# Side-chain replacements in a minibinder against a PRD domain-containing protein

The target was a PRD domain-containing protein from Clostridiaceae.

Target sequence: MEYLNLIKNNLKIDGNKLKDIEKDIEHVNSVLVKYNINFEDHFAISFWNHIISFIDRAKNNEFVDVLGEDMVSELSEDAIKIAIELFSDIFTRYGREQNLSEIYLVSIHIQVAKQNL

Starting binder sequence: MKKVFEYLKRSLKKAKDVYEVEDTIGNVILYLGIKLKKPLEKEFLDKVGKVSDEHYDDSIDDPKKIDKKKVAKKVKLIIEFFILN

Folding the sequences together gives this model.
Amino acid sequence: MEYLNLIKNNLKIDGNKLKDIEKDIEHVNSVLVKYNINFEDHFAISFWNHIISFIDRAKNNEFVDVLGEDMVSELSEDAIKIAIELFSDIFTRYGREQNLSEIYLVSIHIQVAKQNL
Amino acid sequence: MKKVFEYLKRSLKKAKDVYEVEDTIGNVILYLGIKLKKPLEKEFLDKVGKVSDEHYDDSIDDPKKIDKKKVAKKVKLIIEFFILN
């Protein structure tokens, strides 16, 4: 599993914590594969740090601040749709309502990958 | 760019550990690539990455050791130099 090795080697995450969220990580990867989303190494590190940070926030019922309308207007509908699929089951797993700000934030990562930015 | 810097400041203030600080910085940087509609320069990415690296070891022992105002100011200066000059 290339993504698990990248997480272990580049993100100093506790092995017990990684094992605890393993199913969420596997789900996220399955959606990336489904949509053929590929990251260069430094973007992959940033993406998985974001995912692990998001999962921790969802477990603690803590979510990021609202993005301003000016920032949201730059996000593509395609990236947002993928982001919804990335996070919807995770929101449900932790008993949380869908949070648009979290969806918009991960959309940034997806859009950068899709547009080769 | 005023809204991007406001977001950076607000989000860093709420960051509870080094991972959320790195995440906030990363999100802002990636968003700039979208806004500019082009890849960001390697030198810029390297300089911003060093801000995160500088605070990493200190934050493992005590997350409160991260001076978030200093981080925000340093990131803003790097953005101003490479993006807005």

All structures and outcomes here were computed predictions, not laboratory measurements.

## Helix 2 and the neighbouring loops

In round 1, K16T/Y31E ranked far lower than the starting design. The binder's loop residue Lys16 had formed salt bridges with target Asp56 and Glu62, while Tyr31 in helix 2 had rested against target Met71, Glu74 and Ile108. The variant could not be placed reliably, but a carboxylate probably suited that partly nonpolar, partly acidic patch poorly.

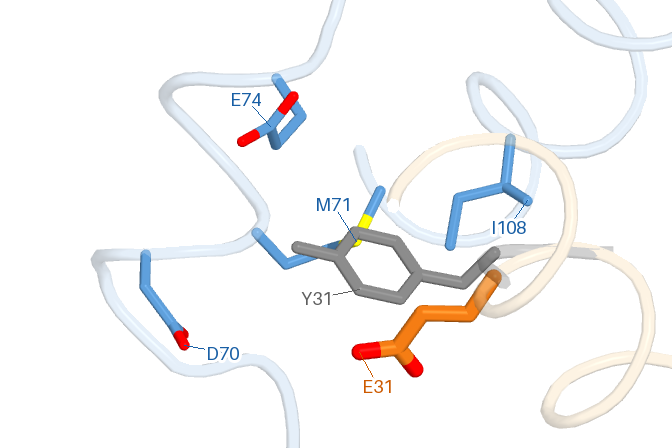
Y31E near target Asp70, Met71, Glu74 and Ile108, with the old side chain gray, the new one orange and target residues blue. Only one of the repeated predictions is pictured each time, with dashes for its possible hydrogen bonds; the text goes by what most predictions agree on, which may be fewer bonds.

Round 2, I34M/Y56H, left the ranking about level, so the starting design stayed. In helix 2, Met34 kept the isoleucine's contacts with target Ile108 and Gln111 but lost Glu74, Val112 and Leu117. In helix 3, His56 touched target Lys12 as tyrosine had. Gains elsewhere, including a salt bridge from binder Lys35 to target Glu74, may have compensated.

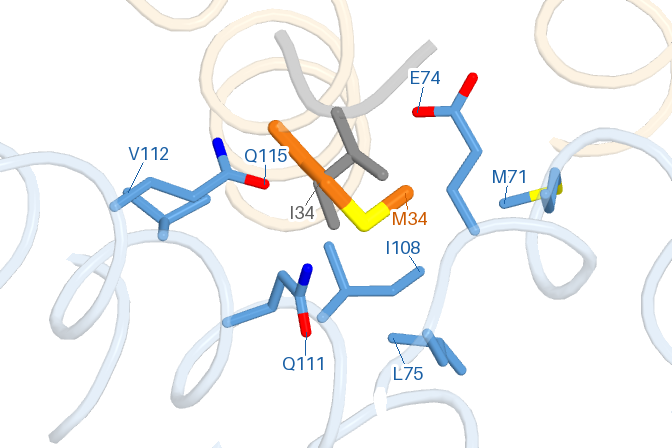
I34M near target Glu74, Ile108, Gln111 and Val112.

E22L/L40F came out ahead in round 3 and became the running best. Leu40, in the loop after helix 2, had made no lasting contact, whereas Phe40 lay against target Phe43 and Leu117 and formed a backbone-to-backbone hydrogen bond with the latter. Binder position 22 only grazed target Asn49, before and after. The ring probably anchored the loop, although this round did not separate the replacements.

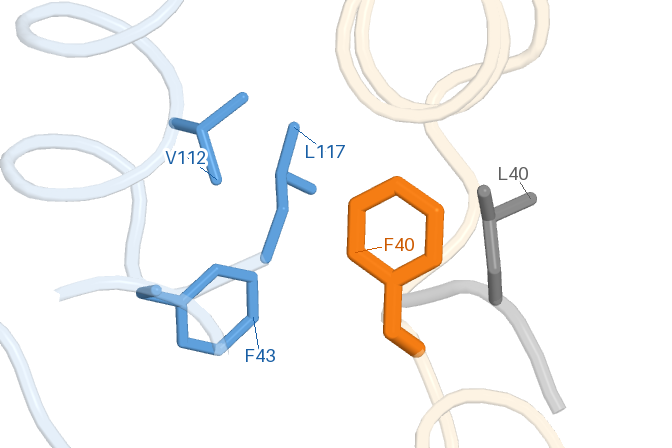
L40F near target Phe43, Val112 and Leu117.

With F40V in round 4, predicted affinity decreased sharply. Valine still reached target Phe43 but lost both the packing and the hydrogen bond with Leu117. This lone replacement established the importance of binder Phe40, whose larger ring apparently spanned a surface that valine could not.

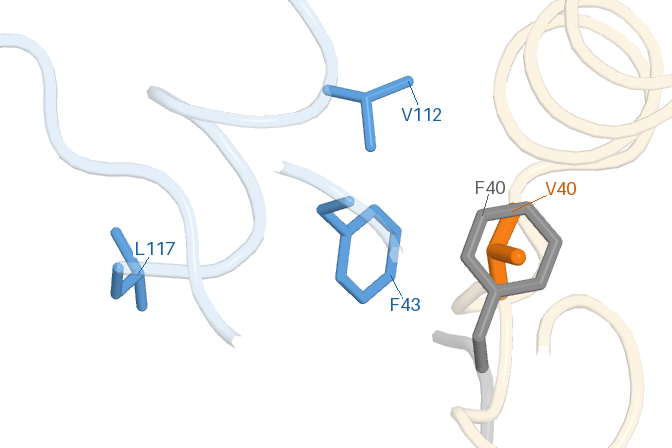
F40V beside target Phe43, Val112 and Leu117.

In round 5, E20D/L30F in helix 2 gave a much poorer predicted binder. Glu20 had sat near the like charge of target Asp56, while Asp20 merely brushed Ser53. Phe30 retained the leucine's contacts with target Phe43, His109 and Val112 and added Ser46, but binder Asp46 lost its hydrogen bond to target His42. The ring may have been too bulky here.

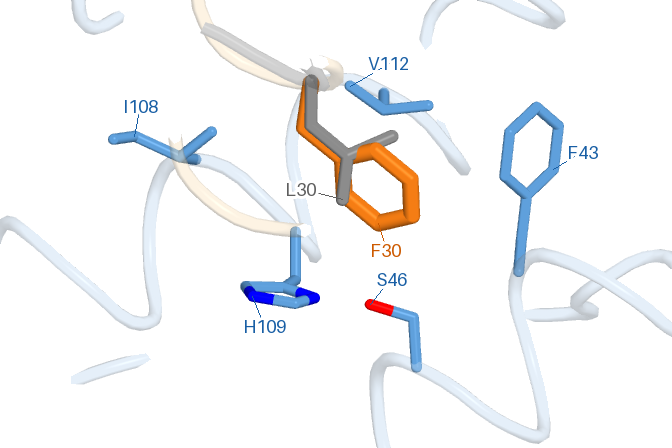
L30F among target Phe43, Ser46, His109 and Val112.

Round 6 tested the loop replacement I60L, which ranked about the same and was not kept. Isoleucine had only skimmed target Lys12, and leucine made no persistent contact, consistent with a peripheral position.

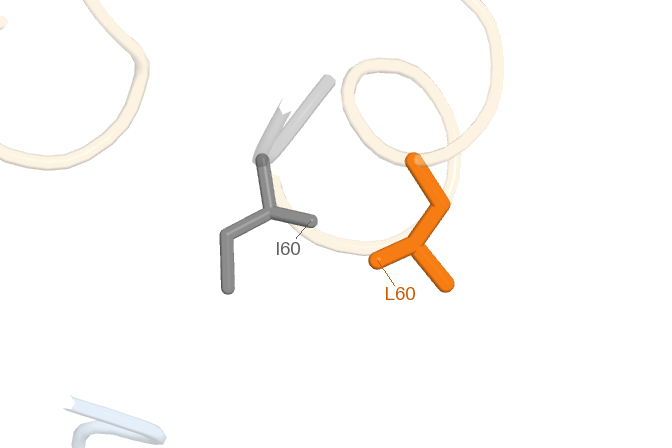
I60L, with the old binder laid onto the new pose and no target residue close enough to draw.

D23I/Y31F, both in helix 2, ranked lower in round 7. Asp23 had hydrogen-bonded to target His50 and formed a salt bridge with Arg57; isoleucine offered only packing against Asn49 and His50. Binder Tyr19 also lost hydrogen bonds to target Leu11, Lys12 and Asn49. Because Phe31 preserved the tyrosine's contacts, the change at position 23 seemed the likelier cause.

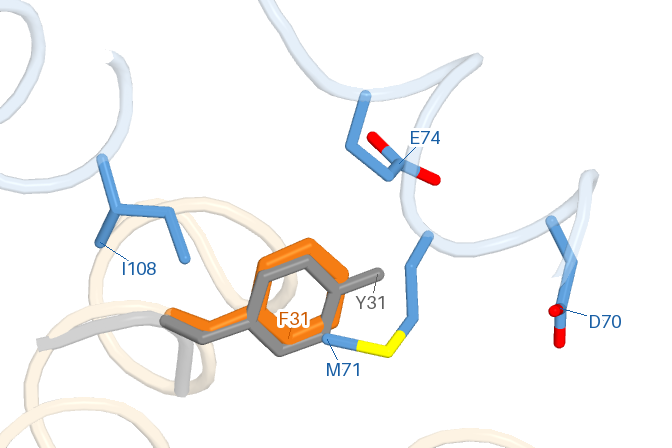
Y31F near target Asp70, Met71, Glu74 and Ile108.

In round 8, D23Q/F40I came out behind. Gln23 exchanged the salt bridge with target Arg57 for a hydrogen bond and no longer hydrogen-bonded to His50. Ile40 maintained the contacts with target Phe43 and Leu117, including the backbone bond, although binder Pro39 lost touch with Leu117. Either the missing charge or the missing ring could have contributed.

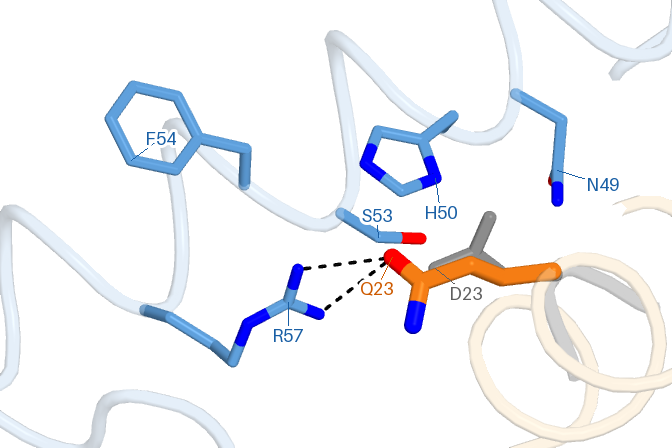
D23Q near target His50, Ser53 and Arg57.

Predicted affinity fell steeply with L30K/K38Y in round 9. Lys30 hydrogen-bonded to target Ser46 and stayed against His109 and Val112, but gave up Phe43. Binder loop position 38 remained in marginal contact with target Leu117, while Phe40 lost its hold on that residue. Placing a charge in the largely nonpolar site around position 30 was probably costly.

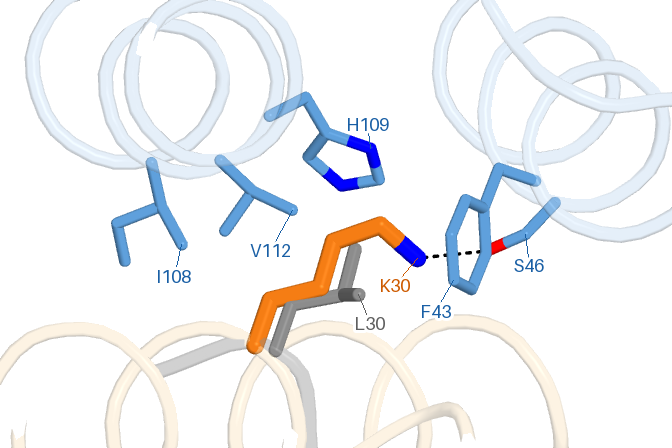
L30K among target Phe43, Ser46, His109 and Val112.

## Helix 1 and the contacts around target Phe43

Round 10 introduced Y7W in helix 1, which gave a better predicted binder and was carried forward. Tyrosine had contacted target Leu67 and Leu105. Tryptophan kept both, extended to Asp65 and Met71, and hydrogen-bonded to the Asp65 backbone. The indole's broad surface and NH donor appeared to suit a hydrophobic patch bordered by accessible backbone.

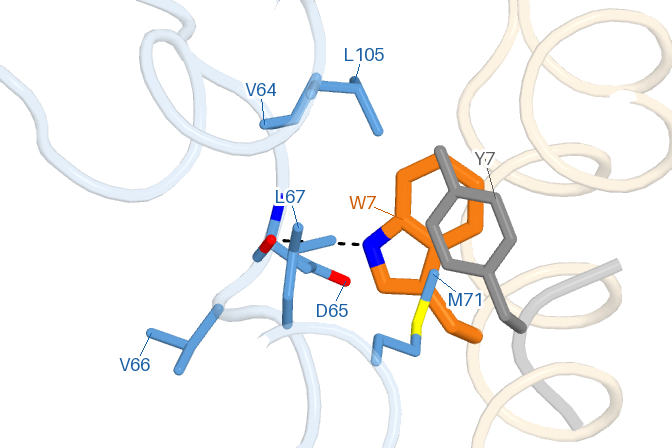
Y7W near target Asp65, Leu67, Met71 and Leu105.

In round 11, F40L ranked far below the new running best. The restored leucine touched target Phe43 and Leu117, but the Val112 contact and the backbone hydrogen bond to Leu117 disappeared. As with valine, hydrophobicity alone seemed insufficient to seat the loop.

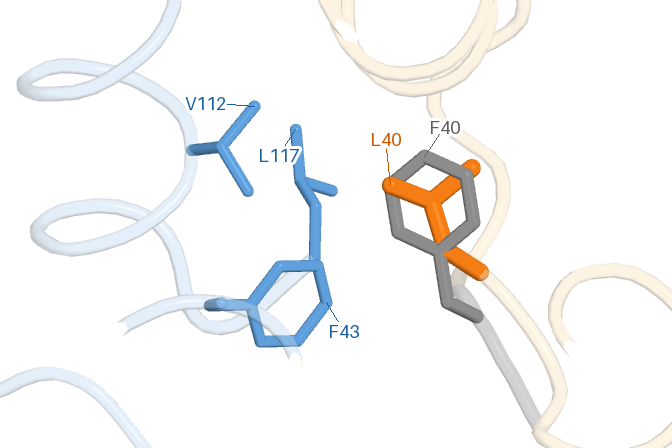
F40L beside target Phe43, Val112 and Leu117.

W7I/L45Y came out far behind in round 12. Of the tryptophan's target partners, Ile7 retained only Leu67, and its side chain could not donate a hydrogen bond. In helix 3, Tyr45 stayed against target Phe43 but lost the packing and backbone hydrogen bond that leucine had made with His42. Both sites lost contacts, so neither could be singled out.

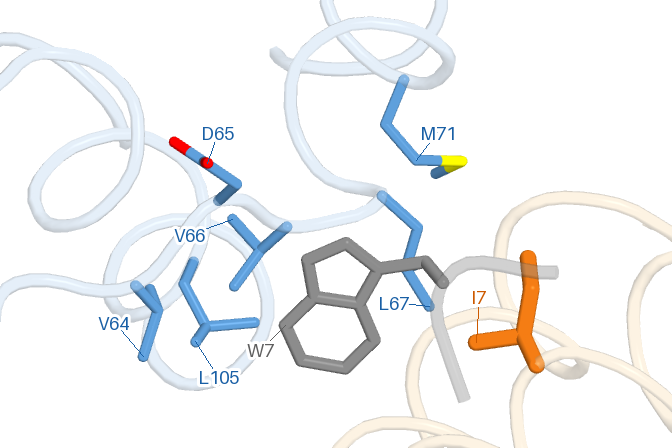
W7I near target Asp65, Leu67, Met71 and Leu105.

Round 13, K3A/K16L, left predicted affinity essentially unchanged and was not adopted. In helix 1, Lys3 had leaned on target Asp70, which alanine scarcely reached. Leu16 gave up the salt bridge to target Glu62. Both lysines appeared dispensable, perhaps because exposed charges are already well solvated.

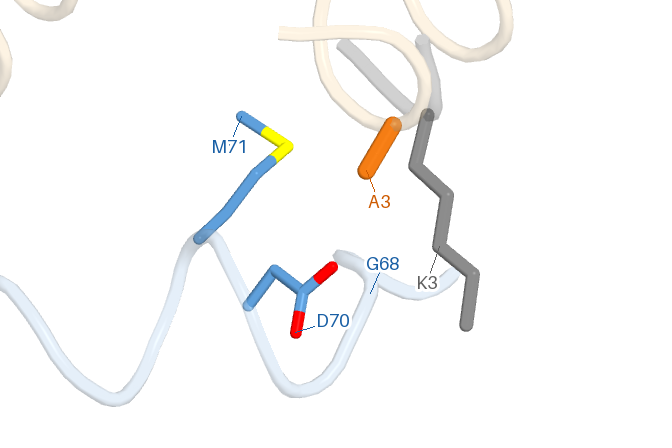
K3A near target Gly68, Asp70 and Met71.

In round 14, K16M/L30K was a far poorer predicted binder. Lys16 had paired with target Glu62, and Leu30 had nestled against target Phe43, His109 and Val112; no reliable binding arrangement emerged for the variant. Since removing Lys16 had just been tolerated, the charge at position 30 was the stronger suspect, as in round 9.

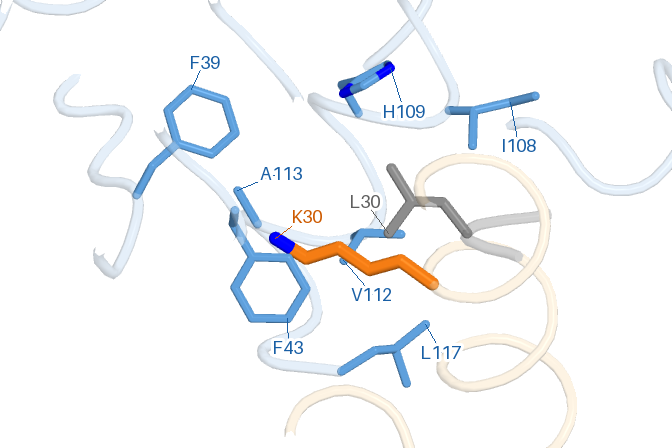
L30K, with the variant laid onto the earlier design's pose, near target Phe43, His109 and Val112.

## Polar contacts along helices 2 and 3

The helix 2 pair D23R/K35I ranked much lower in round 15. Arg23 lost the hydrogen bond to target His50 and put a positive charge beside Arg57, the aspartate's former partner. Ile35 still touched target Glu74 but could not keep the lysine's salt bridge, and binder Trp7 lost its contacts with target Asp65. Repulsion and lost charge pairing plausibly acted together.

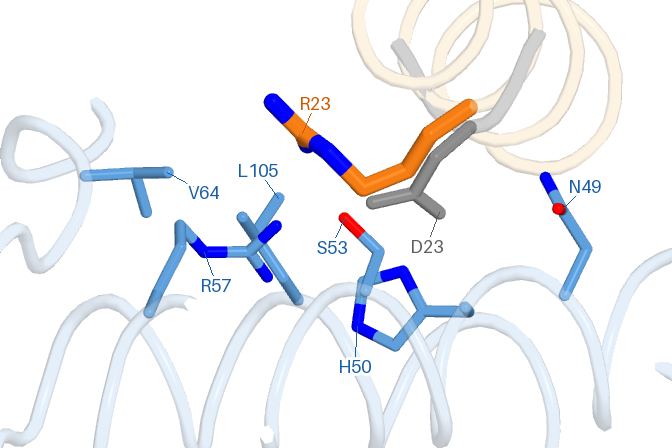
D23R near target His50, Ser53 and Arg57.

Predicted affinity increased with Y56R/K74L in round 16, and both replacements entered the running best. In helix 3, Tyr56 had touched target Leu11 and hydrogen-bonded to Asn49; arginine instead lay along Leu11 and Lys12. Position 74, in helix 4, had no stable target contact in either form. Binder Tyr31 regained target Ile108, but other contacts were lost, and the gain had no clear structural explanation.

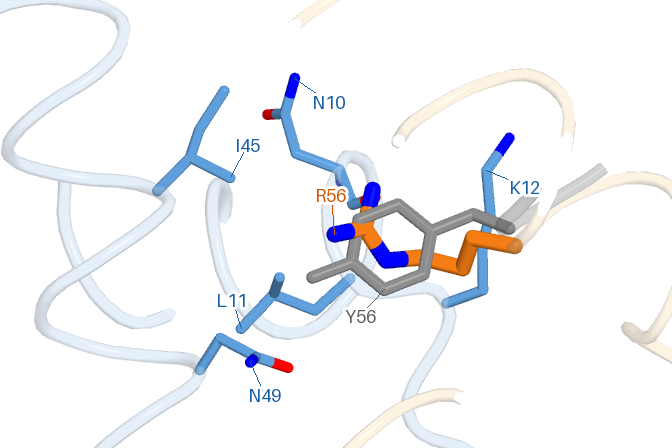
Y56R near target Leu11, Lys12 and Asn49.

In round 17, K16I/L22A ranked about level with the running best and was not kept. Ile16 lost the salt bridge to target Glu62, while Ala22, like leucine, hardly met target Asn49. Neither binder position appeared to contribute much.

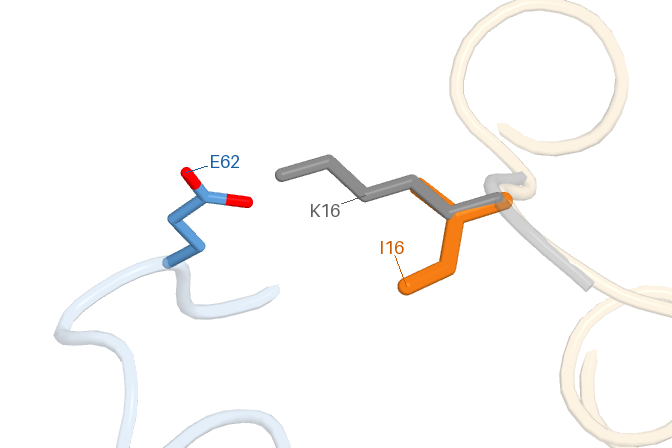
K16I near target Glu62.

## The whole interface

The best design overall came from round 16 and carried Y7W/E22L/L40F/Y56R/K74L. It ranked far higher than the starting design, and its interface was predicted with confidence.

Final binder sequence: MKKVFEWLKRSLKKAKDVYEVLDTIGNVILYLGIKLKKPFEKEFLDKVGKVSDEHRDDSIDDPKKIDKKKVAKLVKLIIEFFILN

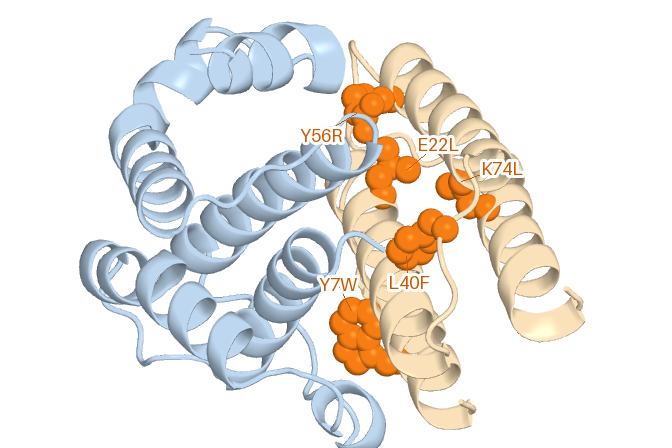
The final complex, with the target pale blue, the binder pale orange and side chains that differ from the start as orange spheres.

The predictions favored large aromatic anchors at binder positions 7 and 40, the preferences best supported by single replacements. Trp7 covered target Leu67, Met71 and Leu105 while bonding to the Asp65 backbone, and Phe40 held its loop against target Phe43 and Leu117.

Paired replacements suggested, less directly, a moderately sized hydrophobic Leu30 against target Phe43, His109 and Val112, an acidic Asp23 facing target His50 and Arg57, and an aromatic residue at position 31 beside target Met71. Binder Lys35, Leu45 and Arg56 belonged to the favored interface but were never tested alone, and Tyr19 and Asn27 supplied hydrogen bonds but were never varied. Positions 3, 16, 22 and 60 tolerated change. In the binder, the predictions argued against smaller aliphatic residues at 7 or 40, positive charge or extra bulk at 30, an acid at 31, and removing or reversing the charge at 23.